# Designing a minibinder for a PaaI family thioesterase

The starting design is a three-helix minibinder of 73 residues that rests mainly against the loops of its target, a PaaI family thioesterase from Microbacteriaceae. The structures and effects described here are all model-based predictions, untested by experiment.

Target sequence: MTGTRLRPMRQDHDLEVLLRTPIHEHMGLREAEPGNPDAGLMLVCERPIANNSLMLHGGMIATSIDCAAAYAMFPTLSDDEVIMTSSLSISYMRPVPIGSEVRIRAEIVRRGRNTAFLTVTVRVGEKLIATAQIVKSIVHLDED

Starting binder: MSAREKAEEAAWDIHDNPRTLEQFKKDLKEFTKLAYEAENELRKERGIKEKVTITEEEAEELAERIAKGPSFY

Structure prediction before any mutation:
Amino acid sequence: MTGTRLRPMRQDHDLEVLLRTPIHEHMGLREAEPGNPDAGLMLVCERPIANNSLMLHGGMIATSIDCAAAYAMFPTLSDDEVIMTSSLSISYMRPVPIGSEVRIRAEIVRRGRNTAFLTVTVRVGEKLIATAQIVKSIVHLDED
Amino acid sequence: MSAREKAEEAAWDIHDNPRTLEQFKKDLKEFTKLAYEAENELRKERGIKEKVTITEEEAEELAERIAKGPSFY
Repeated sequence: MTGTRLRPMRQDHDLEVLLRTPIHEHMGLREAEPGNPDAGLMLVCERPIANNSLMLHGGMIATSIDCAAAYAMFPTLSDDEVIMTSSLSISYMRPVPIGSEVRIRAEIVRRGRNTAFLTVTVRVGEKLIATAQIVKSIVHLDED
Repeated sequence: MSAREKAEEAAWDIHDNPRTLEQFKKDLKEFTKLAYEAENELRKERGIKEKVTITEEEAEELAERIAKGPSFY
């Protein structure tokens, strides 16, 4: 097969940086299926990330969405590319109580040279918790 | 059967369906107890022996507080 090779070392490094970020560790954010970027990320709603009503804080949902979008981009990035979030729009639809397992899956709708557009879904089982639209900027680093 | 599934159903029912203030408080009290049970379910799965507990009086007090300013997100 004469296709594009994946870049495991870059992708593994990007994932390590993402998951070892203190706030992401605090949230318990992790791969939904280790080694399968298409499955997205997951977390379990635990008390430290719940709001005063014992439901997953909307800010934690927002953070997980942003992370899932970055995660979906990792396999597509060249060594000279870095990403940052330009915009994020969230529609919250259902609450998540303590104990529930949340899955966050992003899909690249379009990727150009400098900009990527993604959609994100957040689910508990089959139930839709939130949807989002996100725009990532792609910055190109200087060559040698 | 699982406490987490019961807590999910309770939370979604409270979120989606109209009810009187008195029923709202009552349902929040039951939800609170389910949320504590769901946390203990997680602790058991992780080998954590220490449980979190809530009395009927504590659940009622927490439900009253939540009812004054509920946050679904």

The binder's first helix lies along target Pro95 and Pro97. Its second covers target Leu54 and Met55 and forms salt bridges to target Arg47 and Glu46. The third touches target Ser53 and leads into a tail, which hydrogen-bonds to target Asn51 and Ser53 and sets two aromatic rings beside target Pro95.

Every mutation is in the binder. Each candidate is built from and compared with the reference, the best design so far.

1. Could Tyr36→Ile, Glu39→Gly and Arg46→Asn boost the binder's affinity for the target? Prediction: No, they likely reduce binding. These helix 2 mutations remove Tyr36's hydrogen bond to target Arg47, its contact with target Leu54, and the salt bridges to target Arg47 and Glu46. The shorter, uncharged replacements offer almost nothing in return, though their separate costs are unknown. The starting design remains the reference.

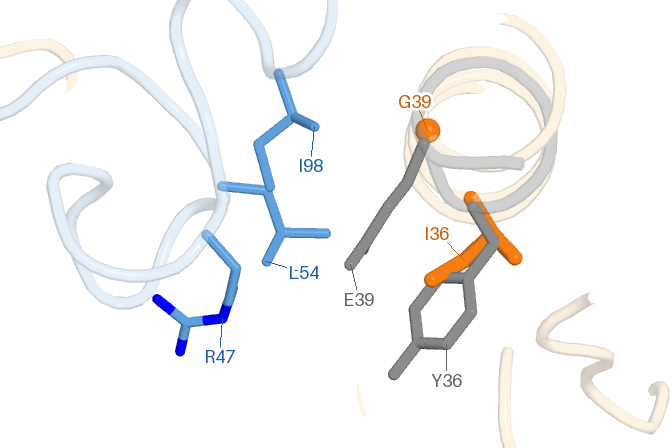
Glu39→Gly and Tyr36→Ile near target Arg47, Leu54 and Ile98, with old side chains gray, new ones orange and target residues blue. Throughout, dashed lines are the polar contacts of just the one model drawn; the text follows the consensus of the predictions, so the two can differ.

2. Should Thr20→Pro be avoided? Prediction: No, it boosts binding. Neither residue makes lasting contact with the target from this loop, so contacts do not explain the gain. Proline may stiffen the connection between helices 1 and 2. This candidate becomes the reference.

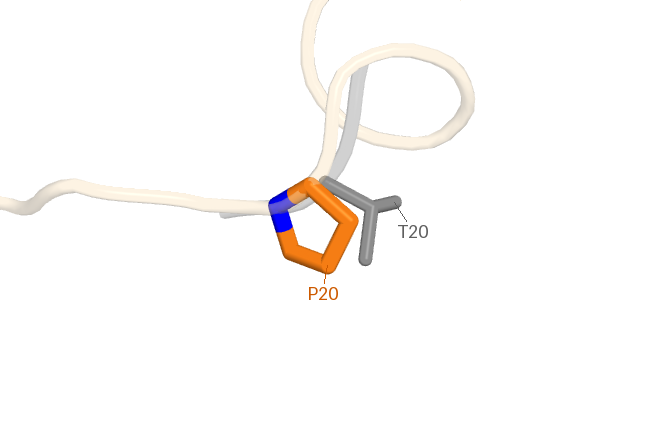
Thr20→Pro, with no target residue near enough to be drawn.

3. If we swap in Pro70→Ala, does the binder hold onto the target any differently? Prediction: Yes, its hold weakens. Both tail residues only graze target Ser53, while binder Tyr73 trades contact with target Met93 for a hydrogen bond to the backbone of target Arg94. Proline's rigid ring may help shape the tail, and it stays.

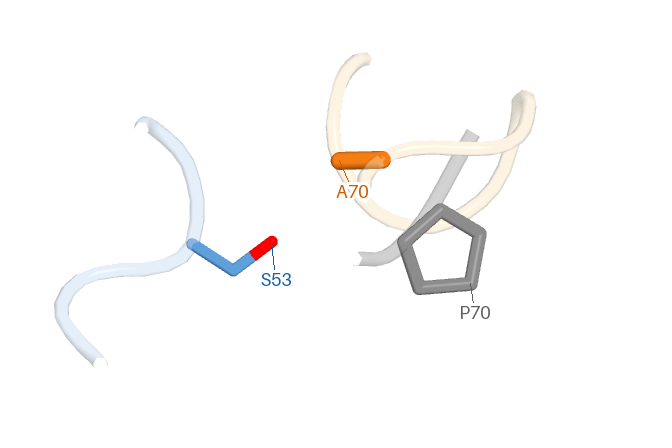
Pro70→Ala beside target Ser53.

4. Do Arg4→Gln and Pro70→Glu disrupt the binder's association with the target? Prediction: Yes, association suffers. In helix 1, Gln4 meets target Gly99 as arginine does, and Glu70 only brushes target Asn52 and Ser53. Binder Tyr73 makes the same trade as in candidate 3. Losing the proline again may be the cost, although Gln4 could contribute. Neither mutation is kept.

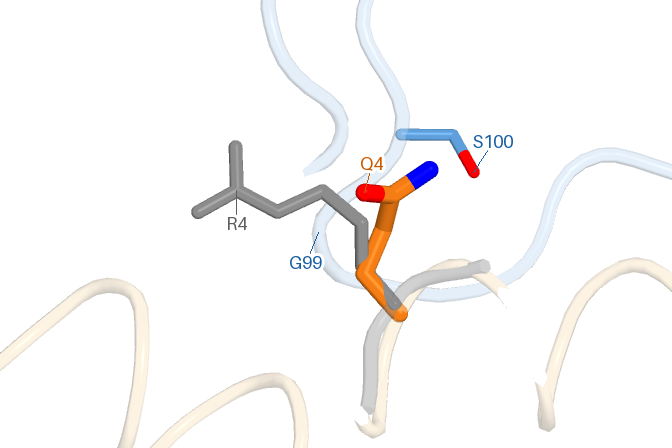
Arg4→Gln near target Gly99 and Ser100.

5. Could Leu42→Ile, Leu62→Glu and Phe72→Tyr strengthen binding? Prediction: No, they likely reduce it sharply. In helix 2, Ile42 retains target Val44 and Glu46 and adds Gly99, while position 62 in helix 3 remains peripheral. The tail changes more: Tyr72 leaves target Met55 and Pro95 for Asn51 and Asn52, and binder Ser71 loses its backbone hydrogen bonds. The added hydroxyl may suit that nonpolar site poorly, but it is not tested alone. The reference stands.

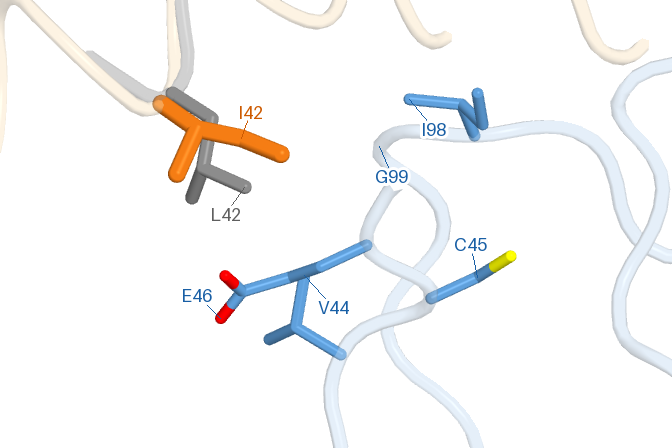
Leu42→Ile among target Val44, Glu46, Ile98 and Gly99.

6. Should His15→Ser, Ala38→Leu and Phe72→Leu be avoided? Prediction: Yes, binding drops steeply. In the reference, His15 of helix 1 and Phe72 both lean on target Pro95, and Ala38 of helix 2 skims target Ile98 and Gly99. The candidate cannot be placed reliably, so its contacts are unknown. Losing two rings or crowding position 38 could be responsible. All three are discarded.

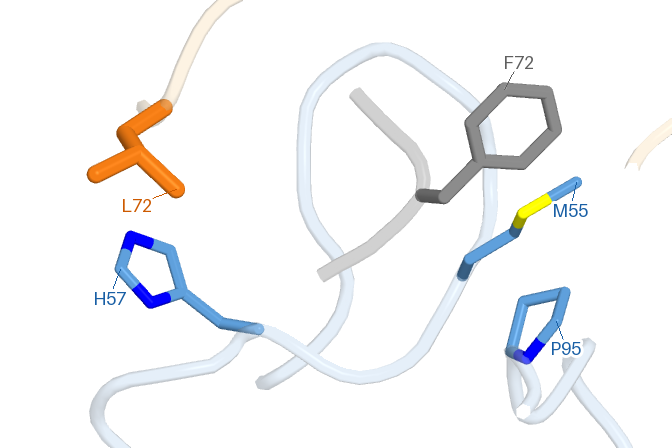
Phe72→Leu near target Met55, His57 and Pro95, with the candidate overlaid on the reference's pose.

7. With Ala7→Leu swapped in, does the binder's grip change? Prediction: Yes, it loosens. Leucine keeps this helix 1 position against target Pro97 and also reaches Ile98, but binder Phe31 and Ala35 lose target Leu54. The extra bulk may nudge helix 2 out of place. Ala7 stays.

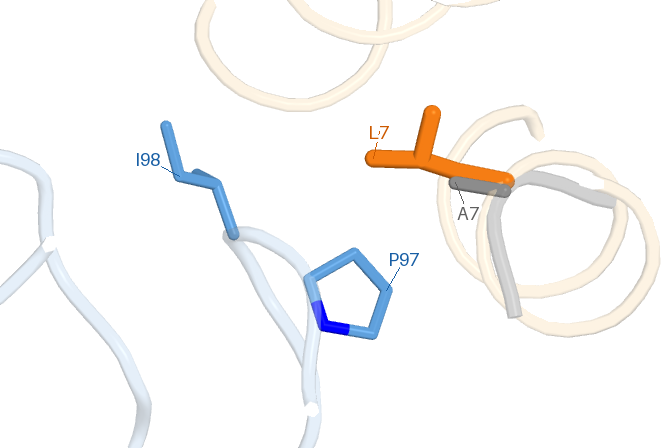
Ala7→Leu against target Pro97 and Ile98.

8. Do Glu39→His, Leu42→Val and Phe72→Tyr disrupt the association? Prediction: Yes, severely. His39 still touches target Arg47 and Ile98 but forms no salt bridge, while Val42 keeps leucine's partners and adds target Gly99. Tyr72 again leaves target Met55 and Pro95, and binder Tyr73 loses target Met93 and Arg94. The repeat casts suspicion on Tyr72, although both candidates carrying it also alter position 42. The reference is unchanged.

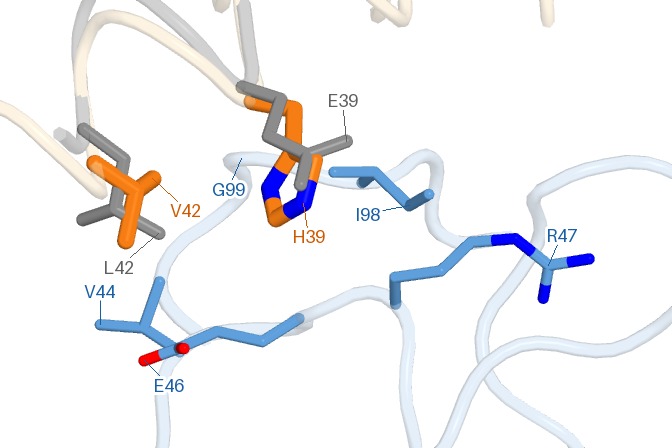
Leu42→Val and Glu39→His near target Val44, Glu46, Arg47 and Ile98.

9. Could Tyr73→His raise the binder's affinity? Prediction: No, it likely lowers it greatly. The terminal tyrosine lies against target Tyr92, Met93, Arg94 and Pro95, and its backbone hydrogen-bonds to target Asn51. Histidine sustains none of this, and binder Ser71 loses its backbone hydrogen bonds too. This single mutation suggests that the larger ring anchors the whole tail, so Tyr73 stays.

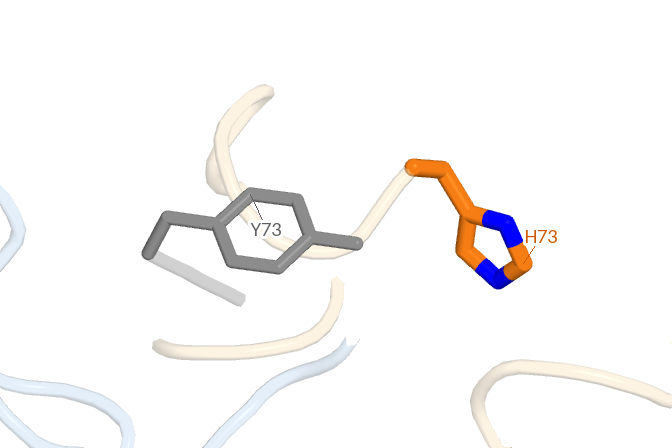
Tyr73→His, with the reference binder overlaid on the new pose and no target residue close enough to draw.

10. Is Leu42→Lys a mutation to avoid? Prediction: Yes, binding falls drastically. Leucine sits against target Val44 and Glu46, whereas with lysine no dependable binding arrangement emerges. Despite the nearby glutamate, a charged side chain seems a poor substitute for nonpolar cover over the valine. Leu42 is retained.

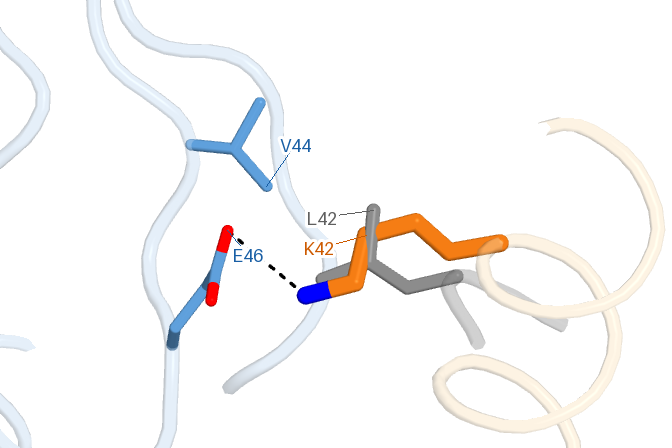
Leu42→Lys beside target Val44 and Glu46.

11. If we swap in Glu8→Gln and Ala35→Val, does the binder hold on any differently? Prediction: Yes, it holds on better. In helix 1, Gln8 preserves glutamate's contact with target Pro97 and hydrogen bond to target Ser100. In helix 2, Val35 keeps target Leu54 and adds Ile98, plausibly filling a nonpolar gap. Binder Tyr73 also gains hydrogen bonds to the backbone of target Met93 and Arg94. The two mutations share the credit and enter the new reference.

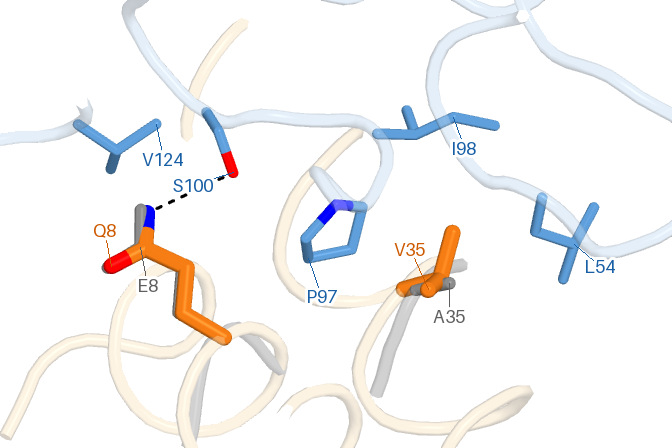
Glu8→Gln and Ala35→Val near target Leu54, Pro97, Ile98 and Ser100.

12. Do Arg4→Gly, Phe31→Leu and Ile66→Val disrupt the association? Prediction: Yes, to a large degree. Gly4 lets go of target Gly99. Phe31 in helix 2 spans target Leu54, Met55 and Pro97, but leucine reaches only Met55. Val66 in helix 3 still meets target Ser53. Binder Ala11 and Thr32 also lose target Pro97 and Leu54, respectively, suggesting that the smaller residues together loosen the central packing. None is carried forward.

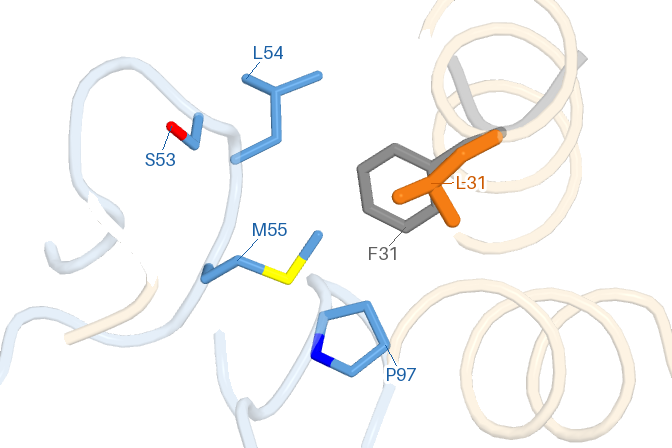
Phe31→Leu near target Leu54, Met55 and Pro97.

13. Could Ser71→Asn boost affinity? Prediction: No, binding likely stays about level. This tail position hydrogen-bonds to target Asn51 and Ser53 through its backbone, which may be why either small polar side chain serves. Asparagine adds contact with target Asn51 without clear benefit, so Ser71 remains.

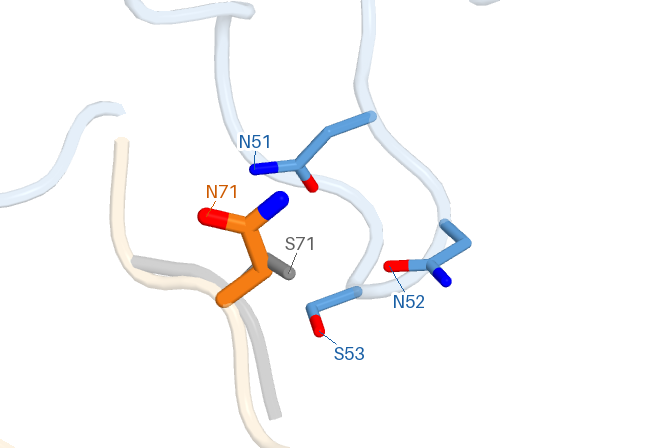
Ser71→Asn beside target Asn51, Asn52 and Ser53.

14. Should Gln8→Met and Val35→Glu be avoided? Prediction: Yes, binding drops. Met8 loses the hydrogen bond to target Ser100 and only skirts that surface. Glu35 keeps target Leu54 and Ile98, adds Pro97 and hydrogen-bonds to the Ile98 backbone, but it brings a charge among nonpolar residues. Either change could explain the decline, and the reference holds.

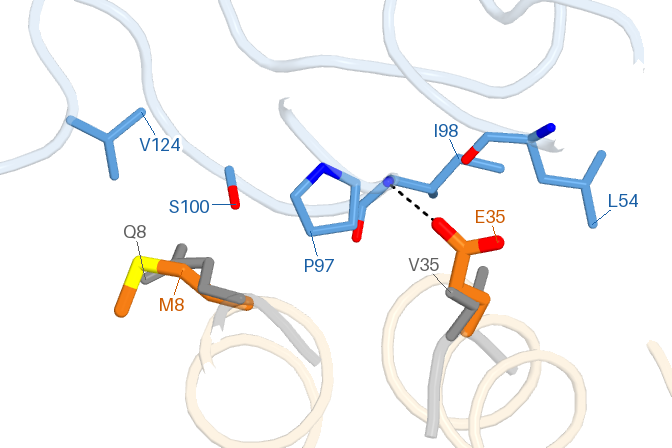
Val35→Glu and Gln8→Met near target Leu54, Pro97, Ile98 and Ser100.

15. Does swapping in Thr32→Ile, Thr53→Pro and Gly69→Asn change the binder's hold? Prediction: Yes, it tightens. In helix 2, Ile32 offers target Leu54 a more hydrophobic partner than threonine. Loop position 53 stays clear of the target, where proline may add rigidity. Gly69 only grazes target Ser53, whereas Asn69 makes a backbone hydrogen bond to target Asn52. Binder Ser71 gains a further hydrogen bond to target Asn51, although binder Tyr73 loses those to target Met93 and Arg94. No single mutation can be credited, and all three join the reference.

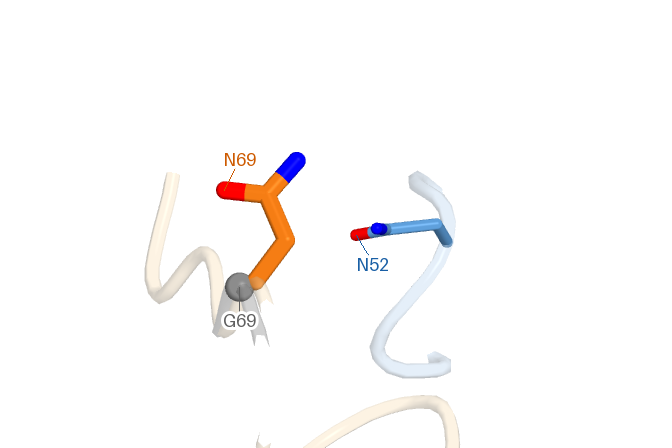
Gly69→Asn beside target Asn52.

16. Do Glu39→Gln and Ile66→Leu disrupt the association? Prediction: Yes, it weakens. Neutral Gln39 stays against target Ile98 but gives up the salt bridge to target Arg47. Leu66 keeps target Ser53, while nearby binder Asn69 loses its hydrogen bond to target Asn52. Either loss may matter, and neither mutation is adopted.

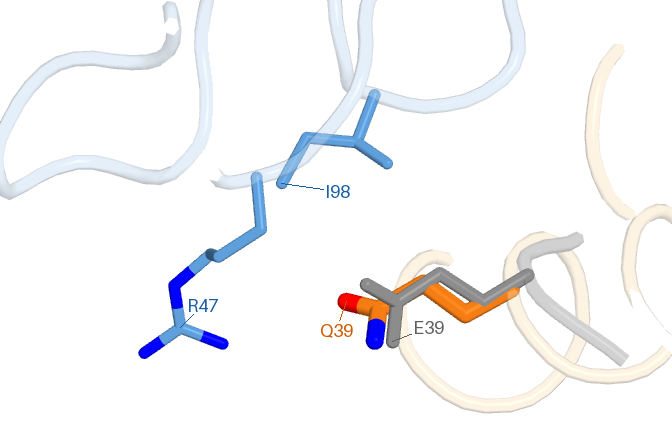
Glu39→Gln near target Arg47 and Ile98.

The best design is candidate 15, which carries Glu8→Gln, Thr20→Pro, Thr32→Ile, Ala35→Val, Thr53→Pro and Gly69→Asn. It is predicted to bind far better than the starting design, with a confidently modelled interface.

Final binder: MSAREKAQEAAWDIHDNPRPLEQFKKDLKEFIKLVYEAENELRKERGIKEKVPITEEEAEELAERIAKNPSFY

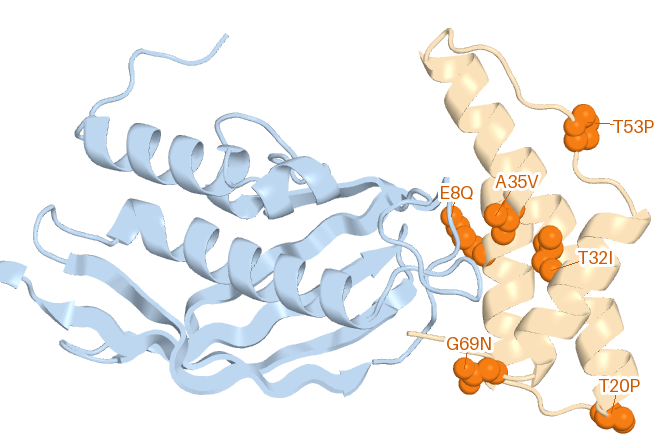
The final complex, with the target pale blue, the binder pale orange and side chains that differ from the start as orange spheres.

For this target, the predictions favor nonpolar cover over its Leu54, Met55, Pro95, Pro97 and Ile98. The binder supplies this with aromatic Trp12, His15, Phe31 and Phe72, branched Ile32 and Val35, and small Ala7 and Ala11. Single mutations give the clearest support for binder Tyr73 against target Tyr92, Arg94 and Pro95, and for binder Leu42 over target Val44.

Around this core, the favored design matches polar partners: binder Gln8 with target Ser100, binder Glu39 with target Arg47, and binder Arg46 with target Glu46. Its tail backbone bonds to target Asn51, Asn52 and Ser53, with serine or asparagine acceptable at binder position 71. Proline is favored at binder positions 20 and 70, probably for shape.

In the binder, the predictions argue against leucine at 7, alanine at 70, lysine at 42 and histidine at 73. Less certainly, since these changes come only in combinations, they discourage replacing Phe31 or Phe72, removing the charge at 39, or adding one at 35.